Student: The target is a CbrC family protein from Streptomyces: MLRLWVVTELPPEFPYHPDPVATGVIAPSGTACSCCGRERGYVYRGPVYAAEELGGRLCPWCIADGSAAERFDAHFTAGTCLGDDVPLEVFAAVDRRTPGFVAWQEPQWFFHCGDGAAFLGLAGAAELAAFPEALEVLRREANGWGWPSNQVEHFLGSLDKDGEATAYLFQCRVCATHLAYSDFT

The starting design is an 88-residue minibinder: SEREKMFKRRKLVRETSRLIYQYFLDEDSPYMKGKEDFKKLLRKFYDGEISFEEFEKKLKELILKNFPEEIAKDLLERFEELKKKYGY

Folding the sequences together gives this model.
């Protein structure tokens, strides 16, 4: 037998971060999880907010079932909320059982219609053209910064998913509208 | 708590950067030469490498150095509002 096929377990589903492989925070790895000790074929490479240094050492299964958060008193999404107030159990699902994402500054999470929104990834002006409701959220946000309106429009046009200024795109899980916030430097 | 202090610090940095970044949007901005100094200072405070006292002192120095009097006065006034908002 010259070749073996390894059947790899699919990573868990995350309602608030539906494609964490595509966003890059979950990746194939032979690393044994520091929480469960198992080598399940995937590792979480995103932020871990804990006293212990755990970056790249947790599997997505221990994030999904809450065991990593429990064992290490860990959080993955930094705890800063945008949008609606939600029940504590919704917040906890996002904060303690959802893979986070890397951002230019402290990550923020949208809550809408009584639930957490699903994080879809980074977006620039090119991507946001398909989501005019998210662009309007971004415009309202930037208008609140006290900038002249022409500077706000210049800023929105400068957004680049790989650039100095970017947006973080979300979709409400209840009403399906798109939401975003922007960040730079 | 230590976590709460970190988040307060990082929120102040976020809003301070918004206050200043508008002057760096155009590649032809007359203020562009100051951009990297502001970014480095903001990052040091974001990471907790300097105290608020040192951050505030250096920020005010950079504002006065890089902006004409009317803009600098506005930025300093808005920064004082942010200080109050976050309890510094």
């Amino acid at each position: 037998m010259l070749r073996l096929w390894v059947v790899t377990e699919l990573p868990p589903e995350f309602p608030y971060h539906p494609d964490p492989v595509a966003t890059g925070v979950i990746a194939p790895s032979g690393t044994a999880c520091s929480c469960c000790g198992r080598e399940r074929g995937y590792v979480y490479r995103g932020p871990v907010y804990a006293a212990e240094e755990l970056g790249g050492r947790l599997c997505p299964w221990c994030i999904a079932d809450g065991s990593a958060a429990e064992r290490f008193d860990a959080h993955f999404t930094a705890g800063t909320c945008l949008g609606d107030d939600v029940p504590l159990e919704v917040f906890a699902a996002v904060d303690r059982r959802t893979p986070g994402f890397v951002a230019w500054q402290e990550p923020q999470w949208f809550f809408h219609c009584g639930d957490g929104a699903a994080f879809l990834g980074l977006a620039g002006a090119a991507e946001l053209a398909a989501f005019p409701e998210a662009l309007e959220v971004l415009r309202r946000e930037a208008n609140g910064w006290g900038w002249p309106s022409n500077q706000v429009e210049h800023f929105l046009g400068s957004l680049d998913k790989d650039g100095e200024a970017t947006a973080y795109l979300f979709q409400c899980r209840v009403c399906a509208t798109h939401l975003a916030y922007s960040d730079f430097t | 708590s230590e976590r709460e202090k970190m988040f307060k610090r990082r929120k102040l940095v976020r809003e301070t950067s918004r206050l200043i970044y508008q002057y760096f949007l155009d590649e032809d901005s007359p203020y562009m030469k100051g951009k990297e100094d502001f970014k480095k200072l903001l990052r040091k405070f974001y990471d907790g490498e300097i105290s608020f006292e040192e951050f505030e002192k250096k920020l005010k120095e950079l504002i006065l150095k890089n902006f004409p009097e009317e803009i600098a006065k506005d930025l300093l006034e808005r920064f004082e509002e942010l200080k109050k908002k976050y309890g510094y």

Where do they meet?

Tutor: Binder helix 1 runs from the target's His75, past Gln105, Glu106 and Asp183, to an aromatic patch of Trp145, Trp147, Phe155 and Phe184. Helix 2 reaches the target's Glu164. All structures and binding outcomes here are computed, not measured. Mutations are always in the binder, and the partners they touch are the target's.

Student: Gln22, in helix 1, rests against Trp147. What does Gln22Tyr do?

Tutor: It ranks lower. Tyrosine adds Pro148 and Gln151, but binder Arg14 loses its Asp183 salt bridge and binder Tyr21 leaves Trp147, suggesting that the ring displaces the helix.

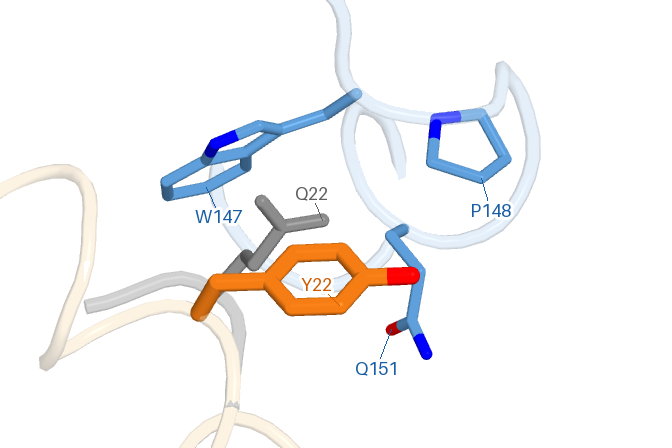
Gln22Tyr, old side chain gray and new orange, with target Trp147, Pro148 and Gln151 in blue. The close-ups each come from a single predicted structure, whose polar contacts are dashed; some don't hold up in repeat predictions, and the text doesn't count them.

Student: And Lys11Gln, where lysine grazes Thr80?

Tutor: Predicted affinity increases, making this the working design. Glutamine has no steady partner, so the contacts don't explain the gain.

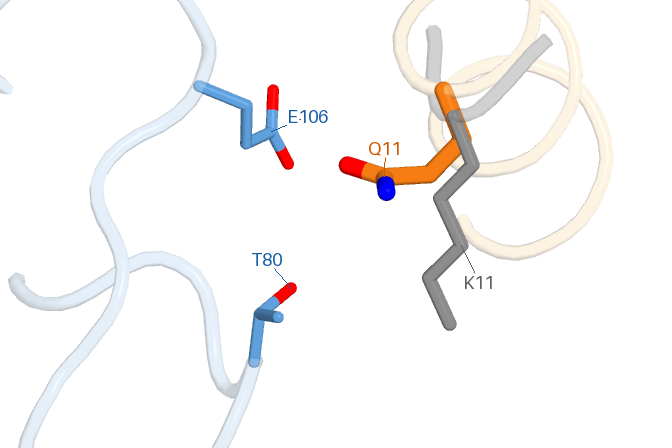
Lys11Gln near target Thr80 and Glu106.

Student: What about Arg3His + Ser17Trp + Arg18Trp? Arg3 contacts His75 and Asp95; the others meet the aromatic patch.

Tutor: That ranks far lower, with no reliable placement. Two tryptophans may crowd the patch, though no mutation is isolated.

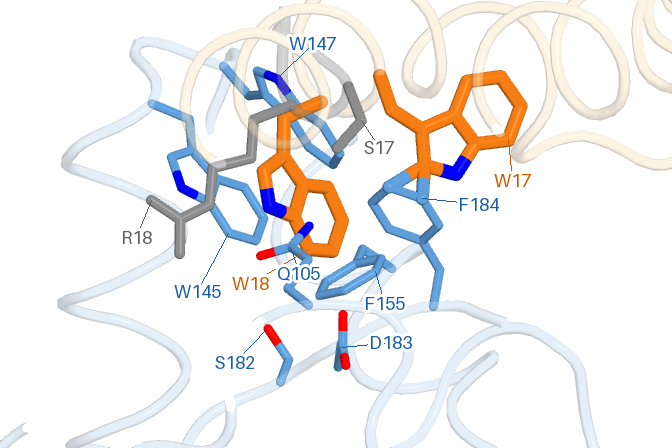
Ser17Trp and Arg18Trp with target Trp145, Trp147 and Phe184.

Student: Tyr21Ile changes a ring touching Trp147, Phe155 and Phe184. What happens?

Tutor: Predicted affinity decreases sharply. Isoleucine misses Phe155, probably lacking the reach to span all three rings.

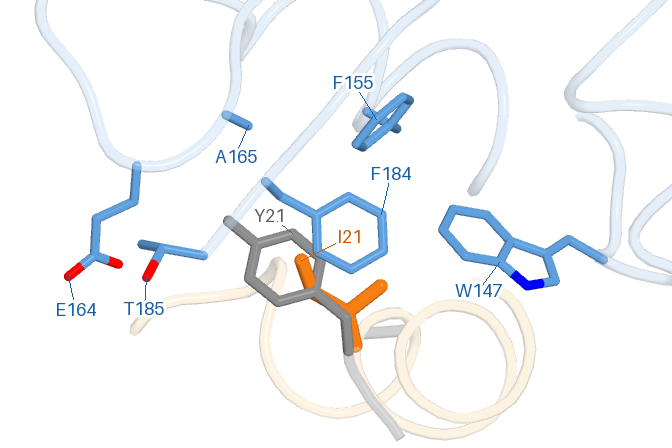
Tyr21Ile among target Trp147, Phe155 and Phe184.

Student: How does Phe7Leu + Gln11Arg + Arg18Gln + Lys40Glu fare? Phe7 touches Thr80, Arg18 the aromatic patch, and the others nothing steadily.

Tutor: It ranks higher and becomes the working design. Leu7 meets Ala78 and Glu106, Arg11 hydrogen-bonds to Thr80, and Gln18 to Trp145, while Glu40 stays unengaged. The new bonds may help, but the credit belongs to the set.

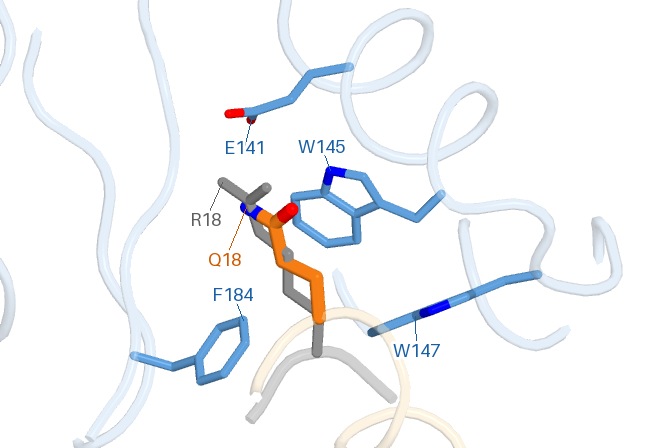
Arg18Gln beside target Trp145, Trp147 and Phe184.

Student: Arg14 bonds to Asp183 and the Glu106 backbone, Arg3 to His75 and Asp95, and Leu7 touches Glu106. What of Arg3Gly + Leu7Glu + Arg14Lys?

Tutor: It is predicted to be very damaging. Gly3 loses contact, Glu7 puts negative charge beside Glu106, and Lys14 only brushes the surface. Lysine keeps the charge but probably cannot reproduce arginine's spread of hydrogen bonds.

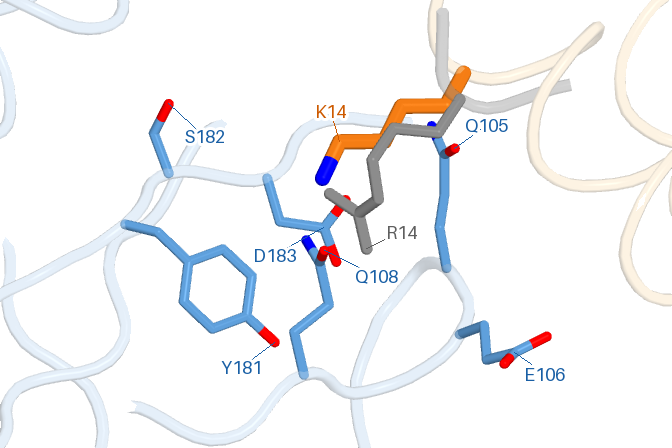
Arg14Lys with target Gln105, Glu106 and Asp183.

Student: And Leu7Thr + Tyr21Met + Gln22Leu + Tyr46Phe? Leu7 and helix 2's Tyr46 contact Glu106; the other two touch Trp147.

Tutor: By the score, it is far inferior. Leu22 adds Gln151, but Thr7 makes little contact, Phe46 loses a backbone bond, and Met21 retains only Phe184. Losing that ring is a likely cause, given Tyr21Ile.

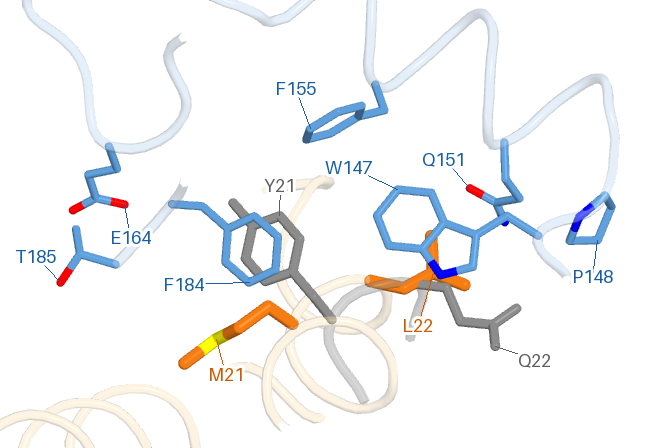
Tyr21Met and Gln22Leu near target Trp147, Gln151 and Phe184.

Student: Arg10Asn + Arg11Tyr + Arg14Ser replaces partners of Glu106, Thr80 and Asp183, respectively. The result?

Tutor: It ranks far lower, and its binding position is uncertain. Removing three arginines plausibly spoils the match to this acidic stretch.

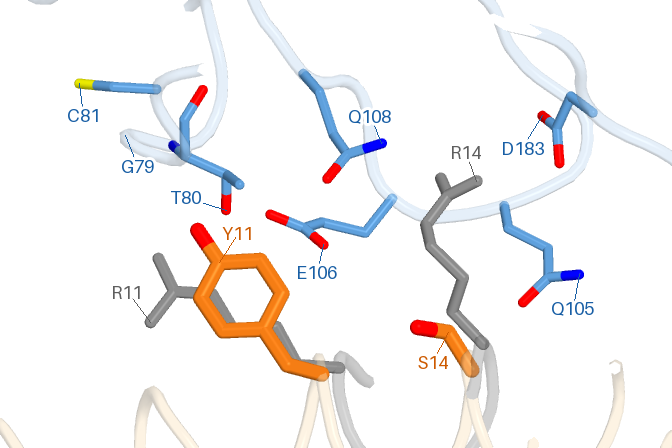
Arg14Ser and Arg11Tyr, overlaid on the working design's pose, near target Thr80, Glu106 and Asp183.

Student: What about Ile20Glu + Tyr46Phe + Glu81Lys? Only Tyr46 has steady contacts, touching Gln105 and bonding to the Glu106 backbone.

Tutor: This is superior by the score and becomes the working design. Phe46 lies against both residues, so the hydroxyl appears dispensable. Glu20 and Lys81 find no steady partners, and the contacts leave the improvement unexplained.

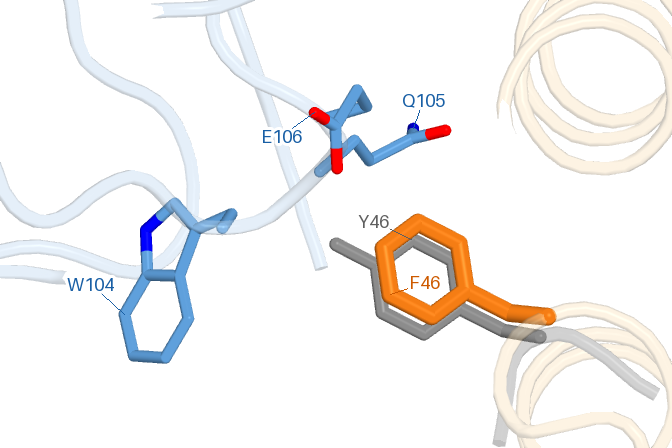
Tyr46Phe beside target Trp104, Gln105 and Glu106.

Student: And Leu7Tyr + Arg11Lys + Arg14Val + Gln22Gly, at positions contacting Glu106, Thr80, Asp183 and Trp147, respectively?

Tutor: Predicted affinity decreases greatly. Tyr7 finds Thr80 and Lys11 bonds to Gln108, but Val14 keeps only Gln105. The missing salt bridge probably matters, and glycine may loosen the helix.

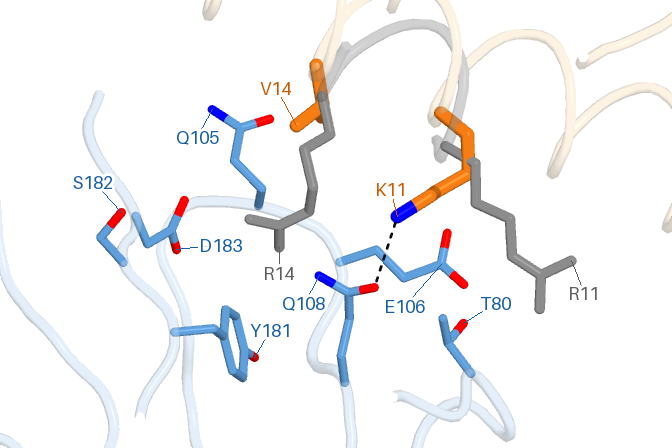
Arg14Val and Arg11Lys with target Thr80, Gln108 and Asp183.

Student: Arg3 pairs with Asp95, Ser17 bonds to Gln105, and helix 2's Lys35 pairs with Glu164. How about Arg3Tyr + Ser17Gln + Lys35Arg?

Tutor: It is predicted to be tolerated, ranking about level, so the working design stays. Tyr3 lies against Tyr49 and His75, while Gln17 and Arg35 keep those partners and add backbone bonds to Phe184 and Thr185. These may offset the lost Asp95 bridge.

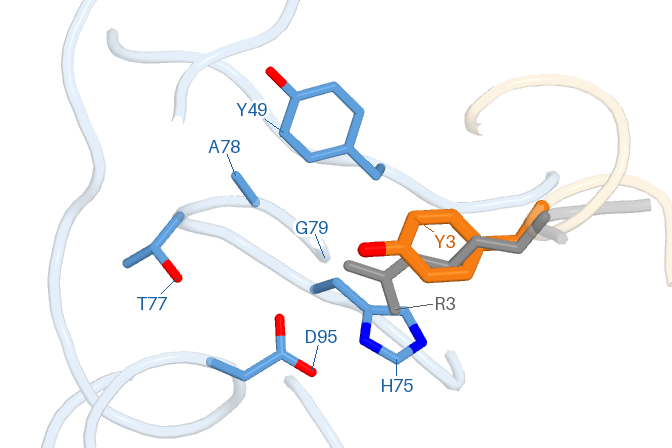
Arg3Tyr near target Tyr49, His75 and Asp95.

Student: Gln18 hydrogen-bonds to Trp145. What does Gln18Pro do?

Tutor: The design ranks lower. Proline still fits against the aromatic patch, but gives up that bond and probably strains helix 1.

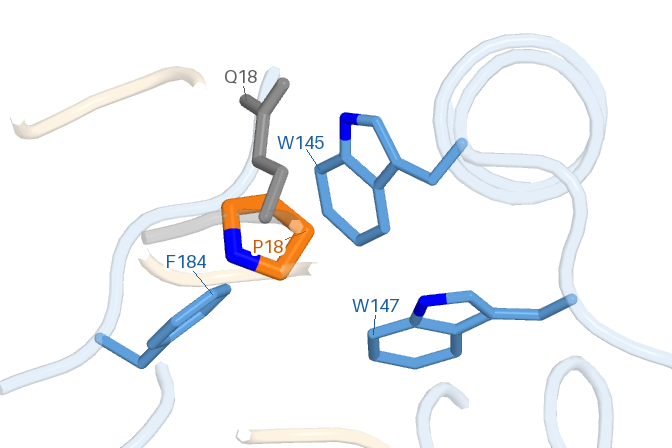
Gln18Pro against target Trp145, Trp147 and Phe184.

Student: Consider Leu7Phe + Gln22Met + Lys35Tyr + Arg78Pro. The first three contact Glu106, Trp147 and Glu164; Arg78, in helix 4, skims Trp145.

Tutor: It is inferior by the score. Phe7 and Met22 broaden their contacts, but Tyr35 trades a salt bridge for a hydrogen bond, and proline may disturb helix 4.

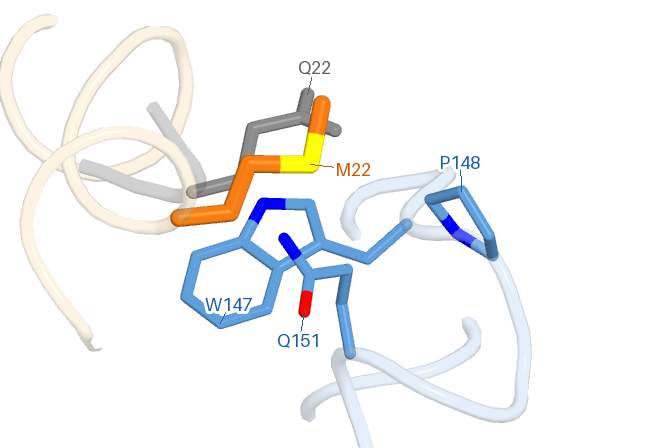
Gln22Met beside target Trp147, Pro148 and Gln151.

Student: And Arg3Asn + Leu7His + Arg10Thr + Gln22Leu? The arginines pair with Asp95 and Glu106, Leu7 touches Gly79 and Glu106, and Gln22 touches Trp147.

Tutor: Predicted affinity decreases steeply. Thr10 hydrogen-bonds to Glu106 and Leu22 keeps Trp147, but both salt bridges vanish and His7 makes only glancing contact. The start of helix 1 probably loses its grip.

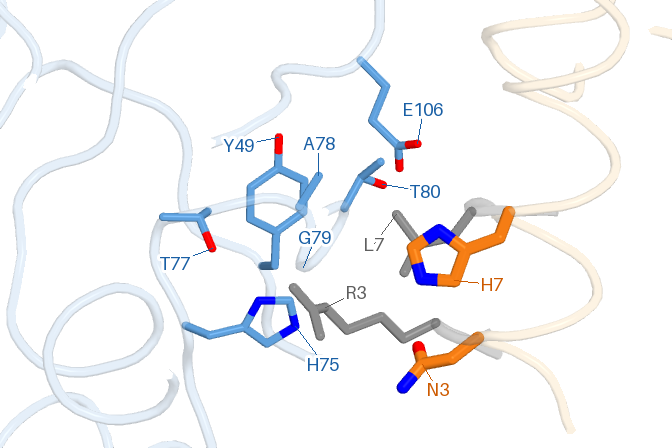
Leu7His and Arg3Asn with target His75, Gly79 and Glu106.

Student: What of Met6Tyr + Arg10Phe + Gln18Val + Arg78Val? Met6 touches Tyr49, Arg10 pairs with Glu106, and Gln18 bonds to Trp145, which Arg78 skims.

Tutor: It is predicted to be damaging. Both new rings reach Glu106, and Val18 sits on the aromatic patch. Their packing apparently cannot replace the Glu106 salt bridge and the lost hydrogen bonds to Trp145 and Thr80.

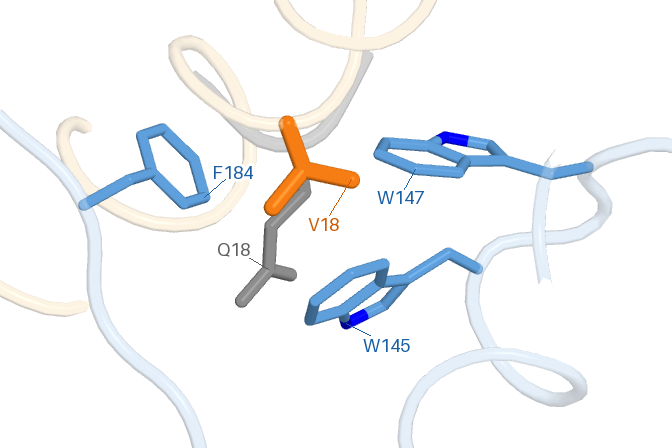
Gln18Val among target Trp145, Trp147 and Phe184.

Student: Arg3Thr + Arg14Asn + Tyr21Trp changes the partners of Asp95, Asp183 and the aromatic patch. How does it rank?

Tutor: Far lower. Trp21 keeps all three aromatic neighbors and adds Thr185, but neither Thr3 nor Asn14 forms a salt bridge. Arg14 is a likely culprit, since every design replacing it falls sharply, though always alongside other mutations.

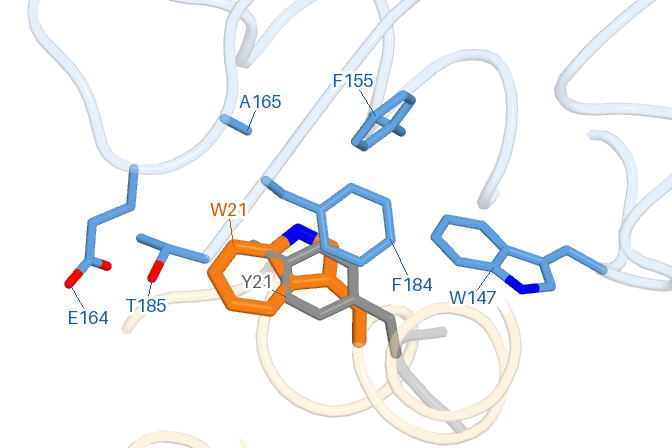
Tyr21Trp with target Trp147, Phe155, Phe184 and Thr185.

Student: And Val13Ile + Gln22Lys + Lys39Trp? Val13 grazes Gln105, Gln22 touches Trp147, and Lys39 touches Thr185.

Tutor: It is far inferior by the score. No dependable complex emerges, so contacts cannot tell us why.

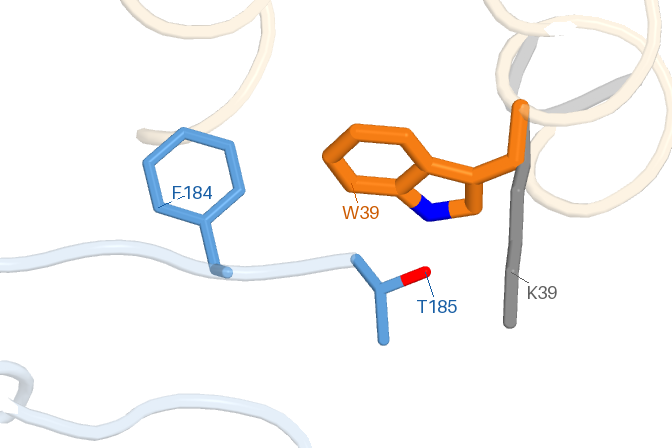
Lys39Trp, overlaid on the working design's pose, near target Phe184 and Thr185.

Student: Which design is best overall?

Tutor: The one carrying Phe7Leu + Lys11Arg + Arg18Gln + Ile20Glu + Lys40Glu + Tyr46Phe + Glu81Lys. It ranks far higher than the start, with a confidently predicted interface: SEREKMLKRRRLVRETSQLEYQYFLDEDSPYMKGKEDFKELLRKFFDGEISFEEFEKKLKELILKNFPEEIAKDLLERFEKLKKKYGY

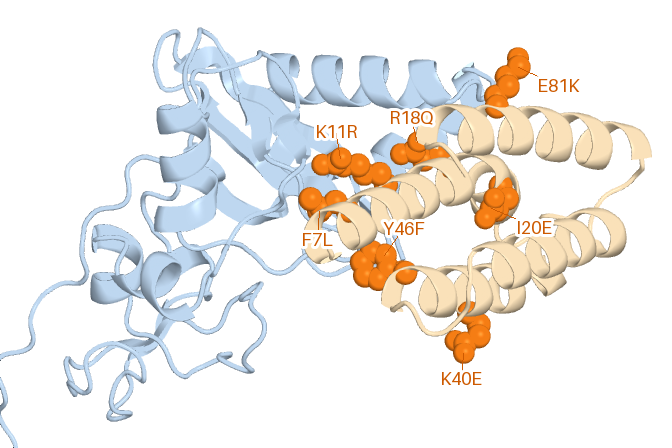
The final complex, target pale blue and binder pale orange, with side chains that differ from the start as orange spheres.

Student: So what does this target want?

Tutor: The predictions favor a helix with positive charge facing the acidic stretch and a ring facing the aromatic patch. Binder Arg14, paired with Asp183, and Tyr21, spanning three target rings, appear central. Around them, the favored binder has Arg10 at Glu106, Arg11 at Thr80, Gln18 at Trp145, Gln22 and Leu25 at Trp147, and a positive residue 35 at Glu164. Nonpolar Leu7 and Phe46 add packing, and position 3 takes arginine or possibly tyrosine.

The predictions disfavor removing the central arginines, putting nonaromatic residues at 21, introducing helical prolines, or placing an acid beside the target's Glu106. Much of that evidence comes from combined mutations, and a bulkier side chain with more contacts need not rank higher.